The target was a DUF6841 domain-containing protein from Chloroflexota.

Target sequence: MADAAAESTLEEVERDIQRYNSAFIEVNRTGDSSLMRPWMRLPVMVFRNGSVLALTTHDDLDAHYSRMAASLNGTGYERSILDNFAITLVNPTTALVNCHARRLRTDGSVLQEFDASYIMASDVDHWRVACLLSRR

Starting nanobody, numbered sequentially along the chain: QVQLQESGGGLVQPGGSLRLSCAASGSITRIKGAGWYRQTPGNQRELVATITSDGDIDYADSLKGRFTISRENAENTVYLQMNSLKPEDTAIYYCKYFITLNGGLMTLYWGQGTQVTVSS

All structures and binding effects described here were computed, and none were measured.

Round 1 changed phenylalanine 98 to leucine and leucine 108 to valine, both in the binder's CDR3. Phe98 had rested against Glu7, Leu10 and Glu11 on a target helix, while Leu108 touched Leu10 and shared a backbone hydrogen bond with the target's Ile87. Computed binding went down, and the starting design remained the parent. Val108 preserved those contacts, but Leu98 reached only Glu7, suggesting poorer coverage of the helix.

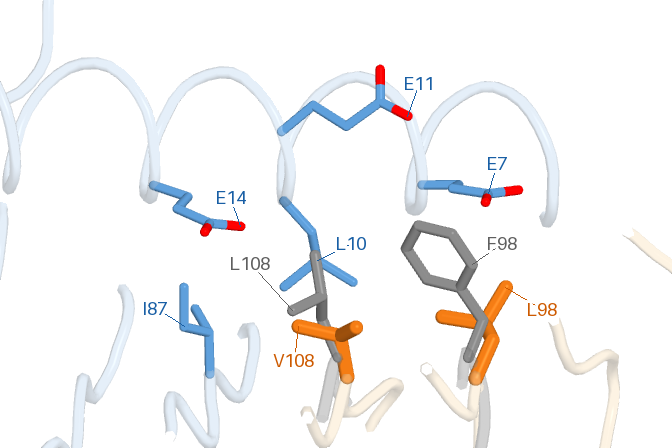
Phenylalanine 98 to leucine and leucine 108 to valine near target Glu7, Leu10 and Ile87, with old side chains gray, new ones orange and target residues blue. The close-ups each come from a single predicted structure, whose polar contacts are dashed; the description keeps to bonds found in a majority of the models.

In round 2, CDR3 received leucine 105 to aspartate and threonine 107 to glutamate. Both original residues lay against Thr88 on a target strand, and Thr107 hydrogen-bonded to it. Computed binding fell sharply, and the pair was dropped. No reliable complex emerged, possibly because carboxylates are costly to bury against an uncharged patch.

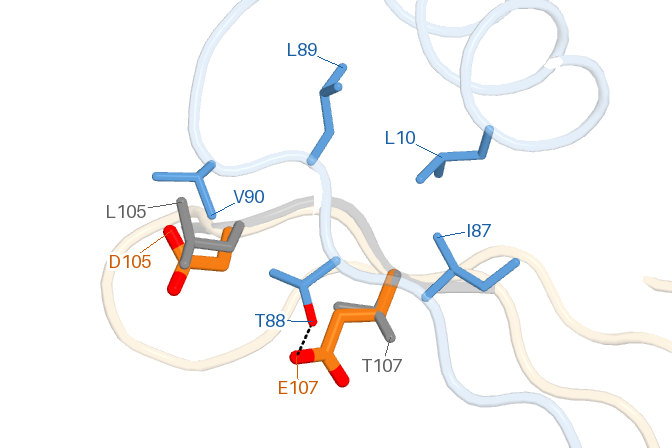
Leucine 105 to aspartate and threonine 107 to glutamate near target Thr88, Leu89 and Val90.

Round 3 combined glycine 33 to lysine in CDR1 with methionine 106 to histidine in CDR3. Gly33 had no stable contact; Met106 touched the target's Asp3, Ala6 and Leu10 and bonded backbone to backbone with Leu89. Computed binding went up substantially, making this the new parent. Lys33 formed a salt bridge with target Glu7. His106 kept the Ala6 and Leu89 contacts and hydrogen-bonded to the backbone of Met1. Both plausibly suited the acidic helix and its polar end, though their contributions were not separated.

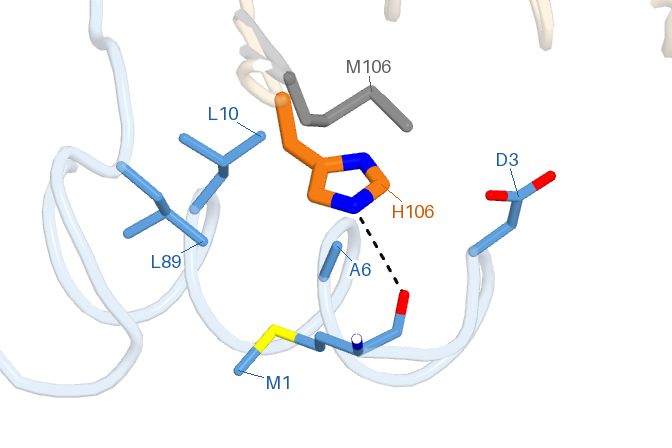
Methionine 106 to histidine beside target Met1, Asp3, Ala6 and Leu89.

Round 4 introduced leucine 108 to proline and tyrosine 109 to threonine in CDR3, where Leu108 paired with target Ile87 and Tyr109 lay on Ala86. A steep drop in computed binding left the parent in place. The variant had no dependable docking position. Proline lacks an amide hydrogen and may have disrupted the backbone pairing with the target strand.

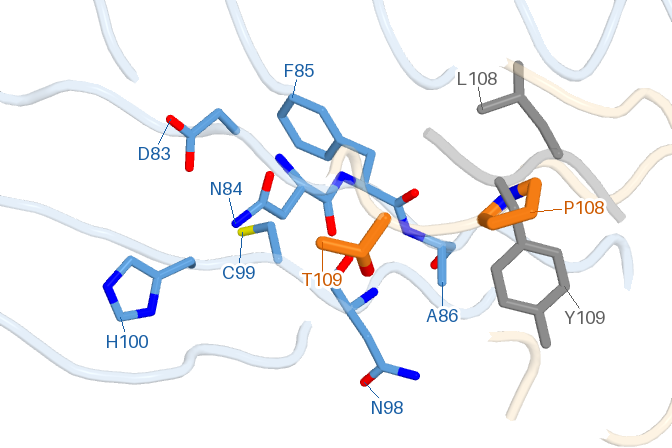
Leucine 108 to proline and tyrosine 109 to threonine, overlaid on the parent's pose near target Asn84, Phe85 and Ala86.

The round 5 substitutions, both in CDR1, were isoleucine 31 to valine and lysine 32 to leucine. Ile31 had no lasting contact, whereas Lys32 formed a salt bridge with target Asp3. Computed binding went up, and both were carried forward. Val31 remained uninvolved, Leu32 still touched Asp3, and the binder's His106 switched its hydrogen bond from Met1 to Asp3. That exchange may have compensated for the lost salt bridge.

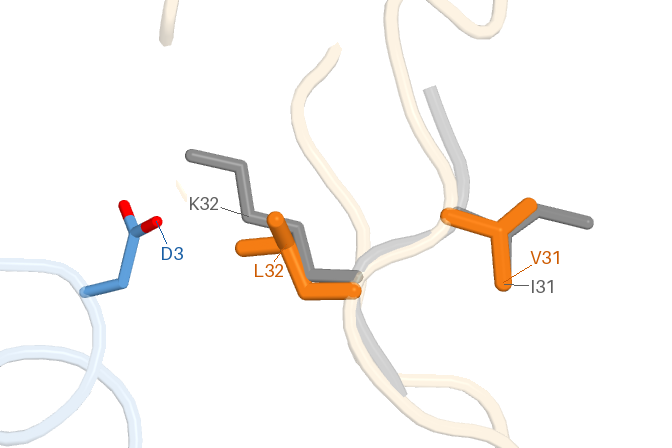
Isoleucine 31 to valine and lysine 32 to leucine near target Asp3.

Round 6 tested phenylalanine 98 to valine with histidine 106 to proline. In this parent, Phe98 spanned the target's Asp3, Ala6, Glu7 and Leu10, and His106 contacted Asp3, Ala6 and Leu89. The variant was set aside after computed binding went down. Val98 touched only Glu7, and Pro106 retained the Leu89 backbone bond but lost the bond to Asp3. Either loss could have loosened the hold on the helix.

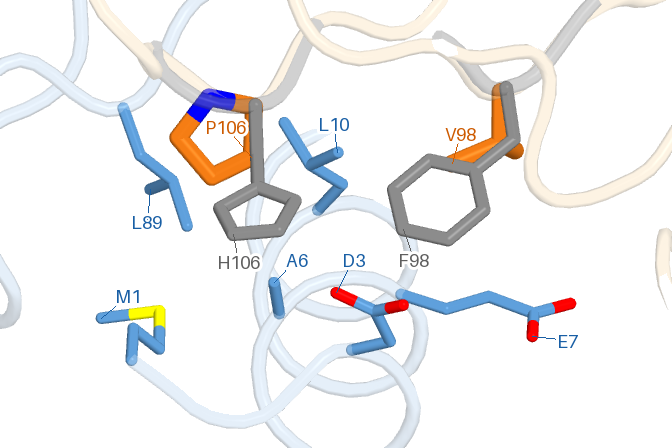
Phenylalanine 98 to valine and histidine 106 to proline near target Asp3, Ala6, Glu7 and Leu89.

Round 7 paired lysine 33 to proline with phenylalanine 98 to tryptophan, altering the salt-bridge partner of target Glu7 and the ring covering the helix. Computed binding went down markedly, so neither was kept. Pro33 touched Glu7 but could not offset its charge. Trp98 contacted Glu7, Leu10 and Glu11 but not Asp3 or Ala6, and His106 lost its bond to Asp3. The larger ring may have fitted poorly.

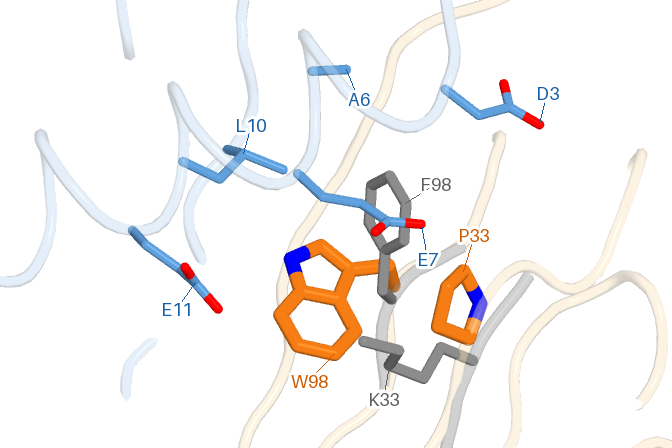
Lysine 33 to proline and phenylalanine 98 to tryptophan near target Glu7, Leu10 and Glu11.

In round 8, the changes were phenylalanine 98 to arginine, on the target helix, and tyrosine 109 to leucine, over target Ala86. Computed binding declined, and the parent stood. Leu109 still touched Ala86. Arg98 reached Leu10 and formed a salt bridge with Glu7, but contact with Asp3 and Ala6 disappeared, as did the His106 bond to Asp3. Charge pairing apparently could not replace the aromatic packing.

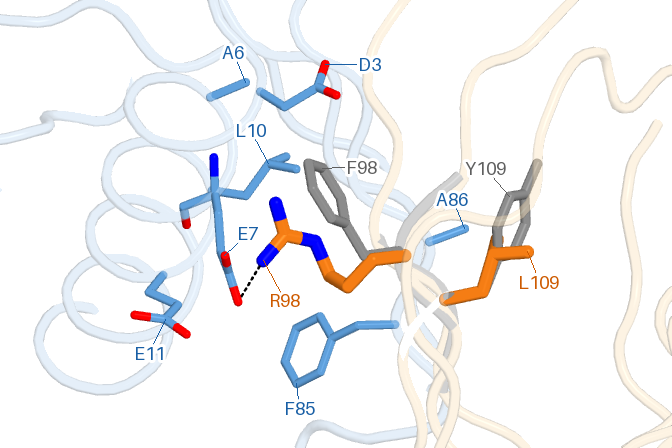
Phenylalanine 98 to arginine and tyrosine 109 to leucine near target Glu7, Leu10 and Ala86.

Round 9 made the substitutions arginine 30 to leucine in CDR1 and leucine 101 to methionine in CDR3. Arg30 had a salt bridge with target Asp3, and Leu101 only grazed Thr88. Computed binding held about level, and the parent was retained. Leu30 had no stable contact and Met101 remained marginal, suggesting that this salt bridge contributed little.

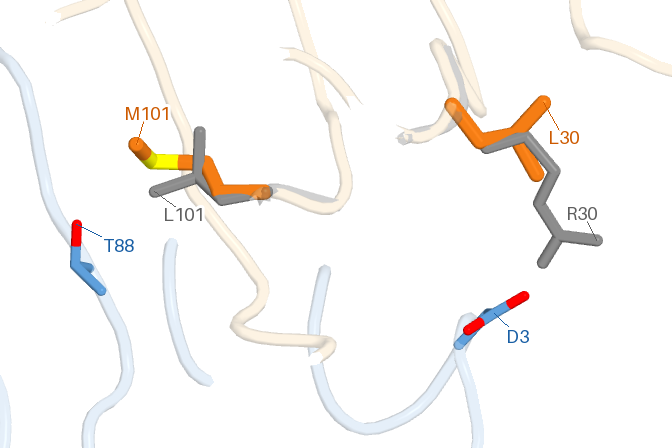
Arginine 30 to leucine and leucine 101 to methionine near target Asp3 and Thr88.

Round 10 applied leucine 32 to phenylalanine and lysine 33 to glycine, replacing the CDR1 residues against target Asp3 and Glu7. With computed binding essentially unchanged, the parent stayed. The Glu7 salt bridge vanished, but Phe32 spread across Asp3, Ala6 and Glu7, and the binder's Ser53 hydrogen-bonded to Glu7. These gains may have balanced the losses, which included Phe98's contacts with Asp3 and Ala6.

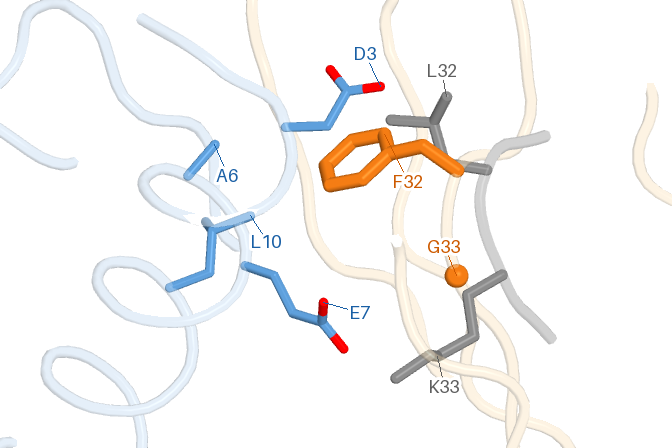
Leucine 32 to phenylalanine and lysine 33 to glycine near target Asp3, Ala6 and Glu7.

Round 11 brought together leucine 32 to isoleucine, beside target Asp3, and phenylalanine 98 to proline, on the same helix. Computed binding dropped a long way, and both were discarded. Ile32 kept its contact, but Pro98 touched only Glu7, and the binder's Leu105 and Thr107 lost interactions with Thr88. Proline may have both uncovered the helix and distorted CDR3.

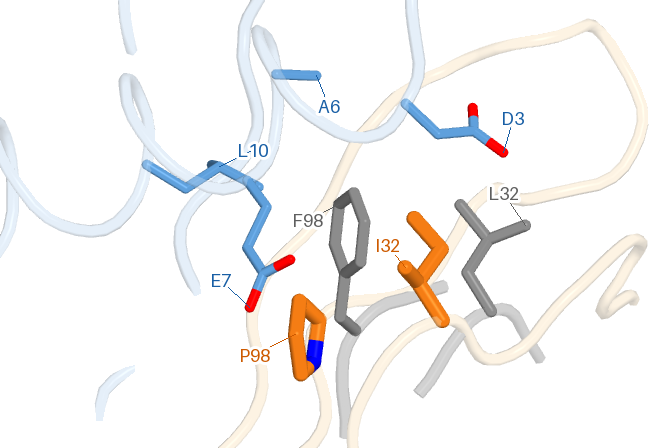
Leucine 32 to isoleucine and phenylalanine 98 to proline near target Asp3, Glu7 and Leu10.

For round 12, arginine 30 to glutamate reversed the charge facing target Asp3, and phenylalanine 98 to glycine removed the ring lying along the helix. A large fall in computed binding ruled the pair out. Glu30 sat close to the like-charged Asp3, Gly98 scarcely reached Glu7, and the binder's lysines shifted to other glutamates. Repulsion and lost packing probably both contributed.

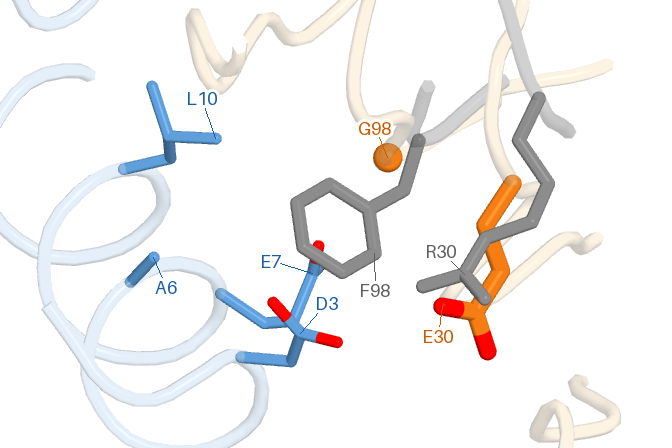
Arginine 30 to glutamate and phenylalanine 98 to glycine near target Asp3, Glu7 and Leu10.

Round 13 combined phenylalanine 98 to lysine with leucine 108 to serine, at positions that both contacted target Leu10. Computed binding went down steeply, leaving the parent unchanged. No credible binding arrangement was found, perhaps because polar replacements stripped Leu10 of its hydrophobic partners.

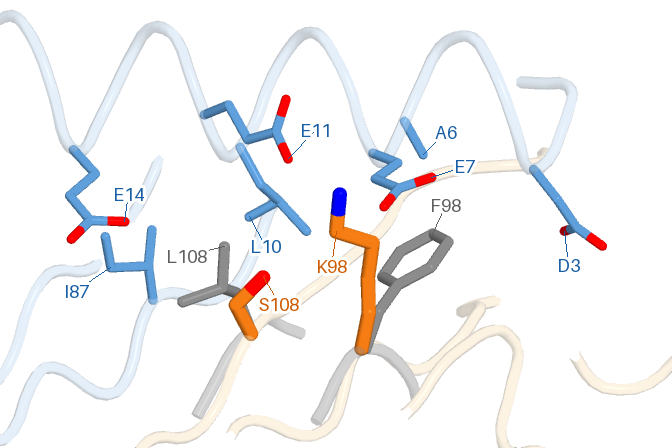
Phenylalanine 98 to lysine and leucine 108 to serine, overlaid on the parent's pose near target Glu7, Leu10 and Ile87.

Round 14 tested lysine 96 to arginine and tyrosine 109 to aspartate in CDR3. Lys96 had formed a salt bridge with target Glu11, and Tyr109 had covered Ala86. The pair lowered computed binding greatly and was not adopted. The binder shifted, Arg96 found no stable partner despite its positive charge, and Asp109 only brushed Phe85 and Ala86. The binder's Trp110 also lost its packing against Phe85, suggesting a disturbed fit along the strand.

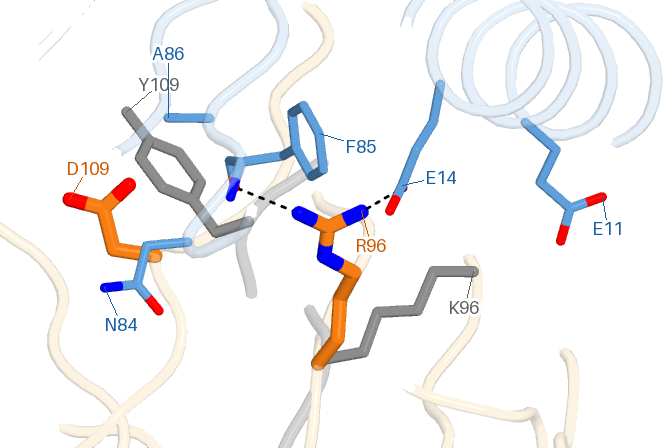
Lysine 96 to arginine and tyrosine 109 to aspartate near target Glu11, Phe85 and Ala86.

In round 15, lysine 96 to aspartate accompanied leucine 101 to alanine, replacing the partner of target Glu11 and a faint contact with Thr88. Computed binding went down, and the parent was kept. Neither new residue held a contact. The missing Glu11 salt bridge was the likelier cause, although the binder's Arg45 gained one with Glu14.

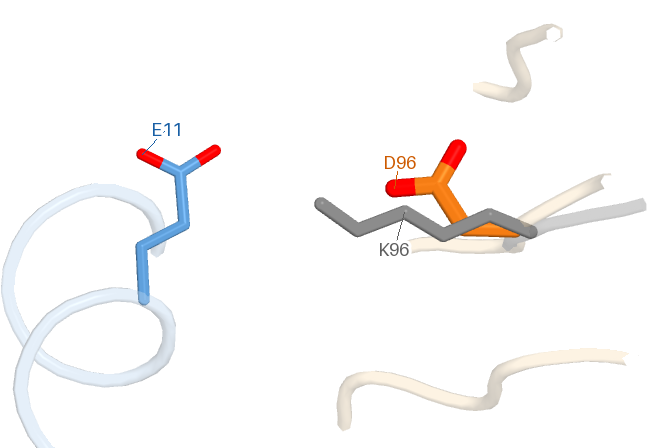
Lysine 96 to aspartate near target Glu11.

Round 16 changed isoleucine 99 to valine and threonine 107 to alanine in CDR3. Ile99 had no persistent contact, while Thr107 touched and hydrogen-bonded to target Thr88. Computed binding went up, and the variant became the parent. Val99 stayed off the target, and Ala107 rested on Thr88 without the hydrogen bond. That bond appeared dispensable, but the contacts did not explain the gain.

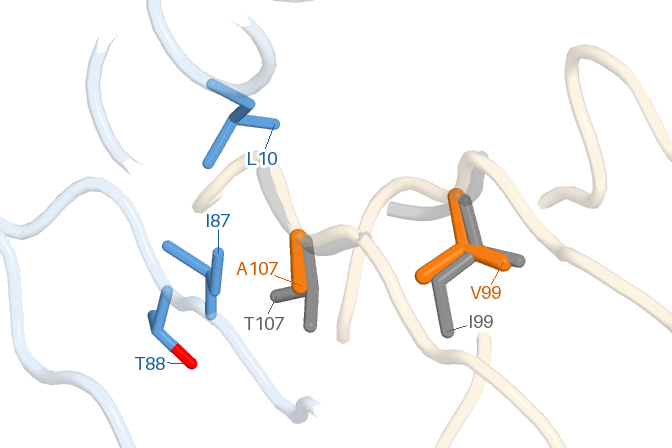
Isoleucine 99 to valine and threonine 107 to alanine near target Ile87 and Thr88.

The best design combined the substitutions of rounds 3, 5 and 16. Its computed binding was far above that of the start, and its interface was predicted with confidence.

Final sequence: QVQLQESGGGLVQPGGSLRLSCAASGSITRVLKAGWYRQTPGNQRELVATITSDGDIDYADSLKGRFTISRENAENTVYLQMNSLKPEDTAIYYCKYFVTLNGGLHALYWGQGTQVTVSS

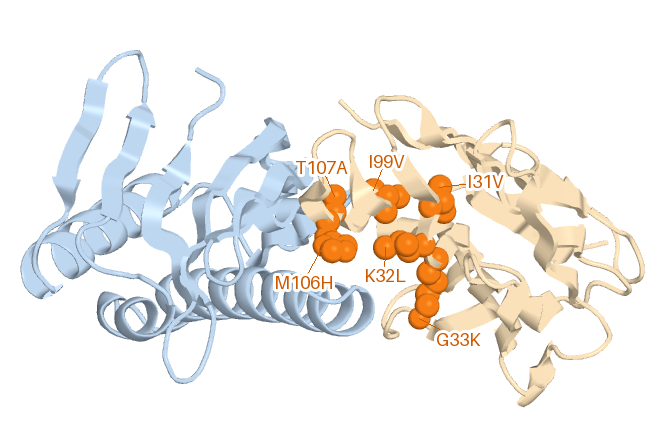
The final complex, with the target pale blue, the binder pale orange and side chains that differ from the start as orange spheres.

Overall, the predictions favored a binder that covered the target's acidic helix while pairing its CDR3 backbone with Phe85, Ile87 and Leu89 at the neighboring strand. On the binder, the hydrophobic core was Phe98 and Leu108 against target Leu10; every variant replacing Phe98 fared worse, though each carried a second substitution. The target's acidic residues were best met by Lys96 at Glu11, His106 at Asp3 and Lys33 at Glu7, although Phe32 with Gly33 served about as well as Leu32 with Lys33. Along the strand, the favored side chains were uncharged: Leu105 and a small Ala107 at Thr88, Tyr109 at Ala86, and the unvaried framework residue Trp110 at Phe85 and Glu14. The predictions disfavored variants that placed acidic residues at binder positions 30, 96, 105, 107 or 109, or proline at 33, 98, 106 or 108.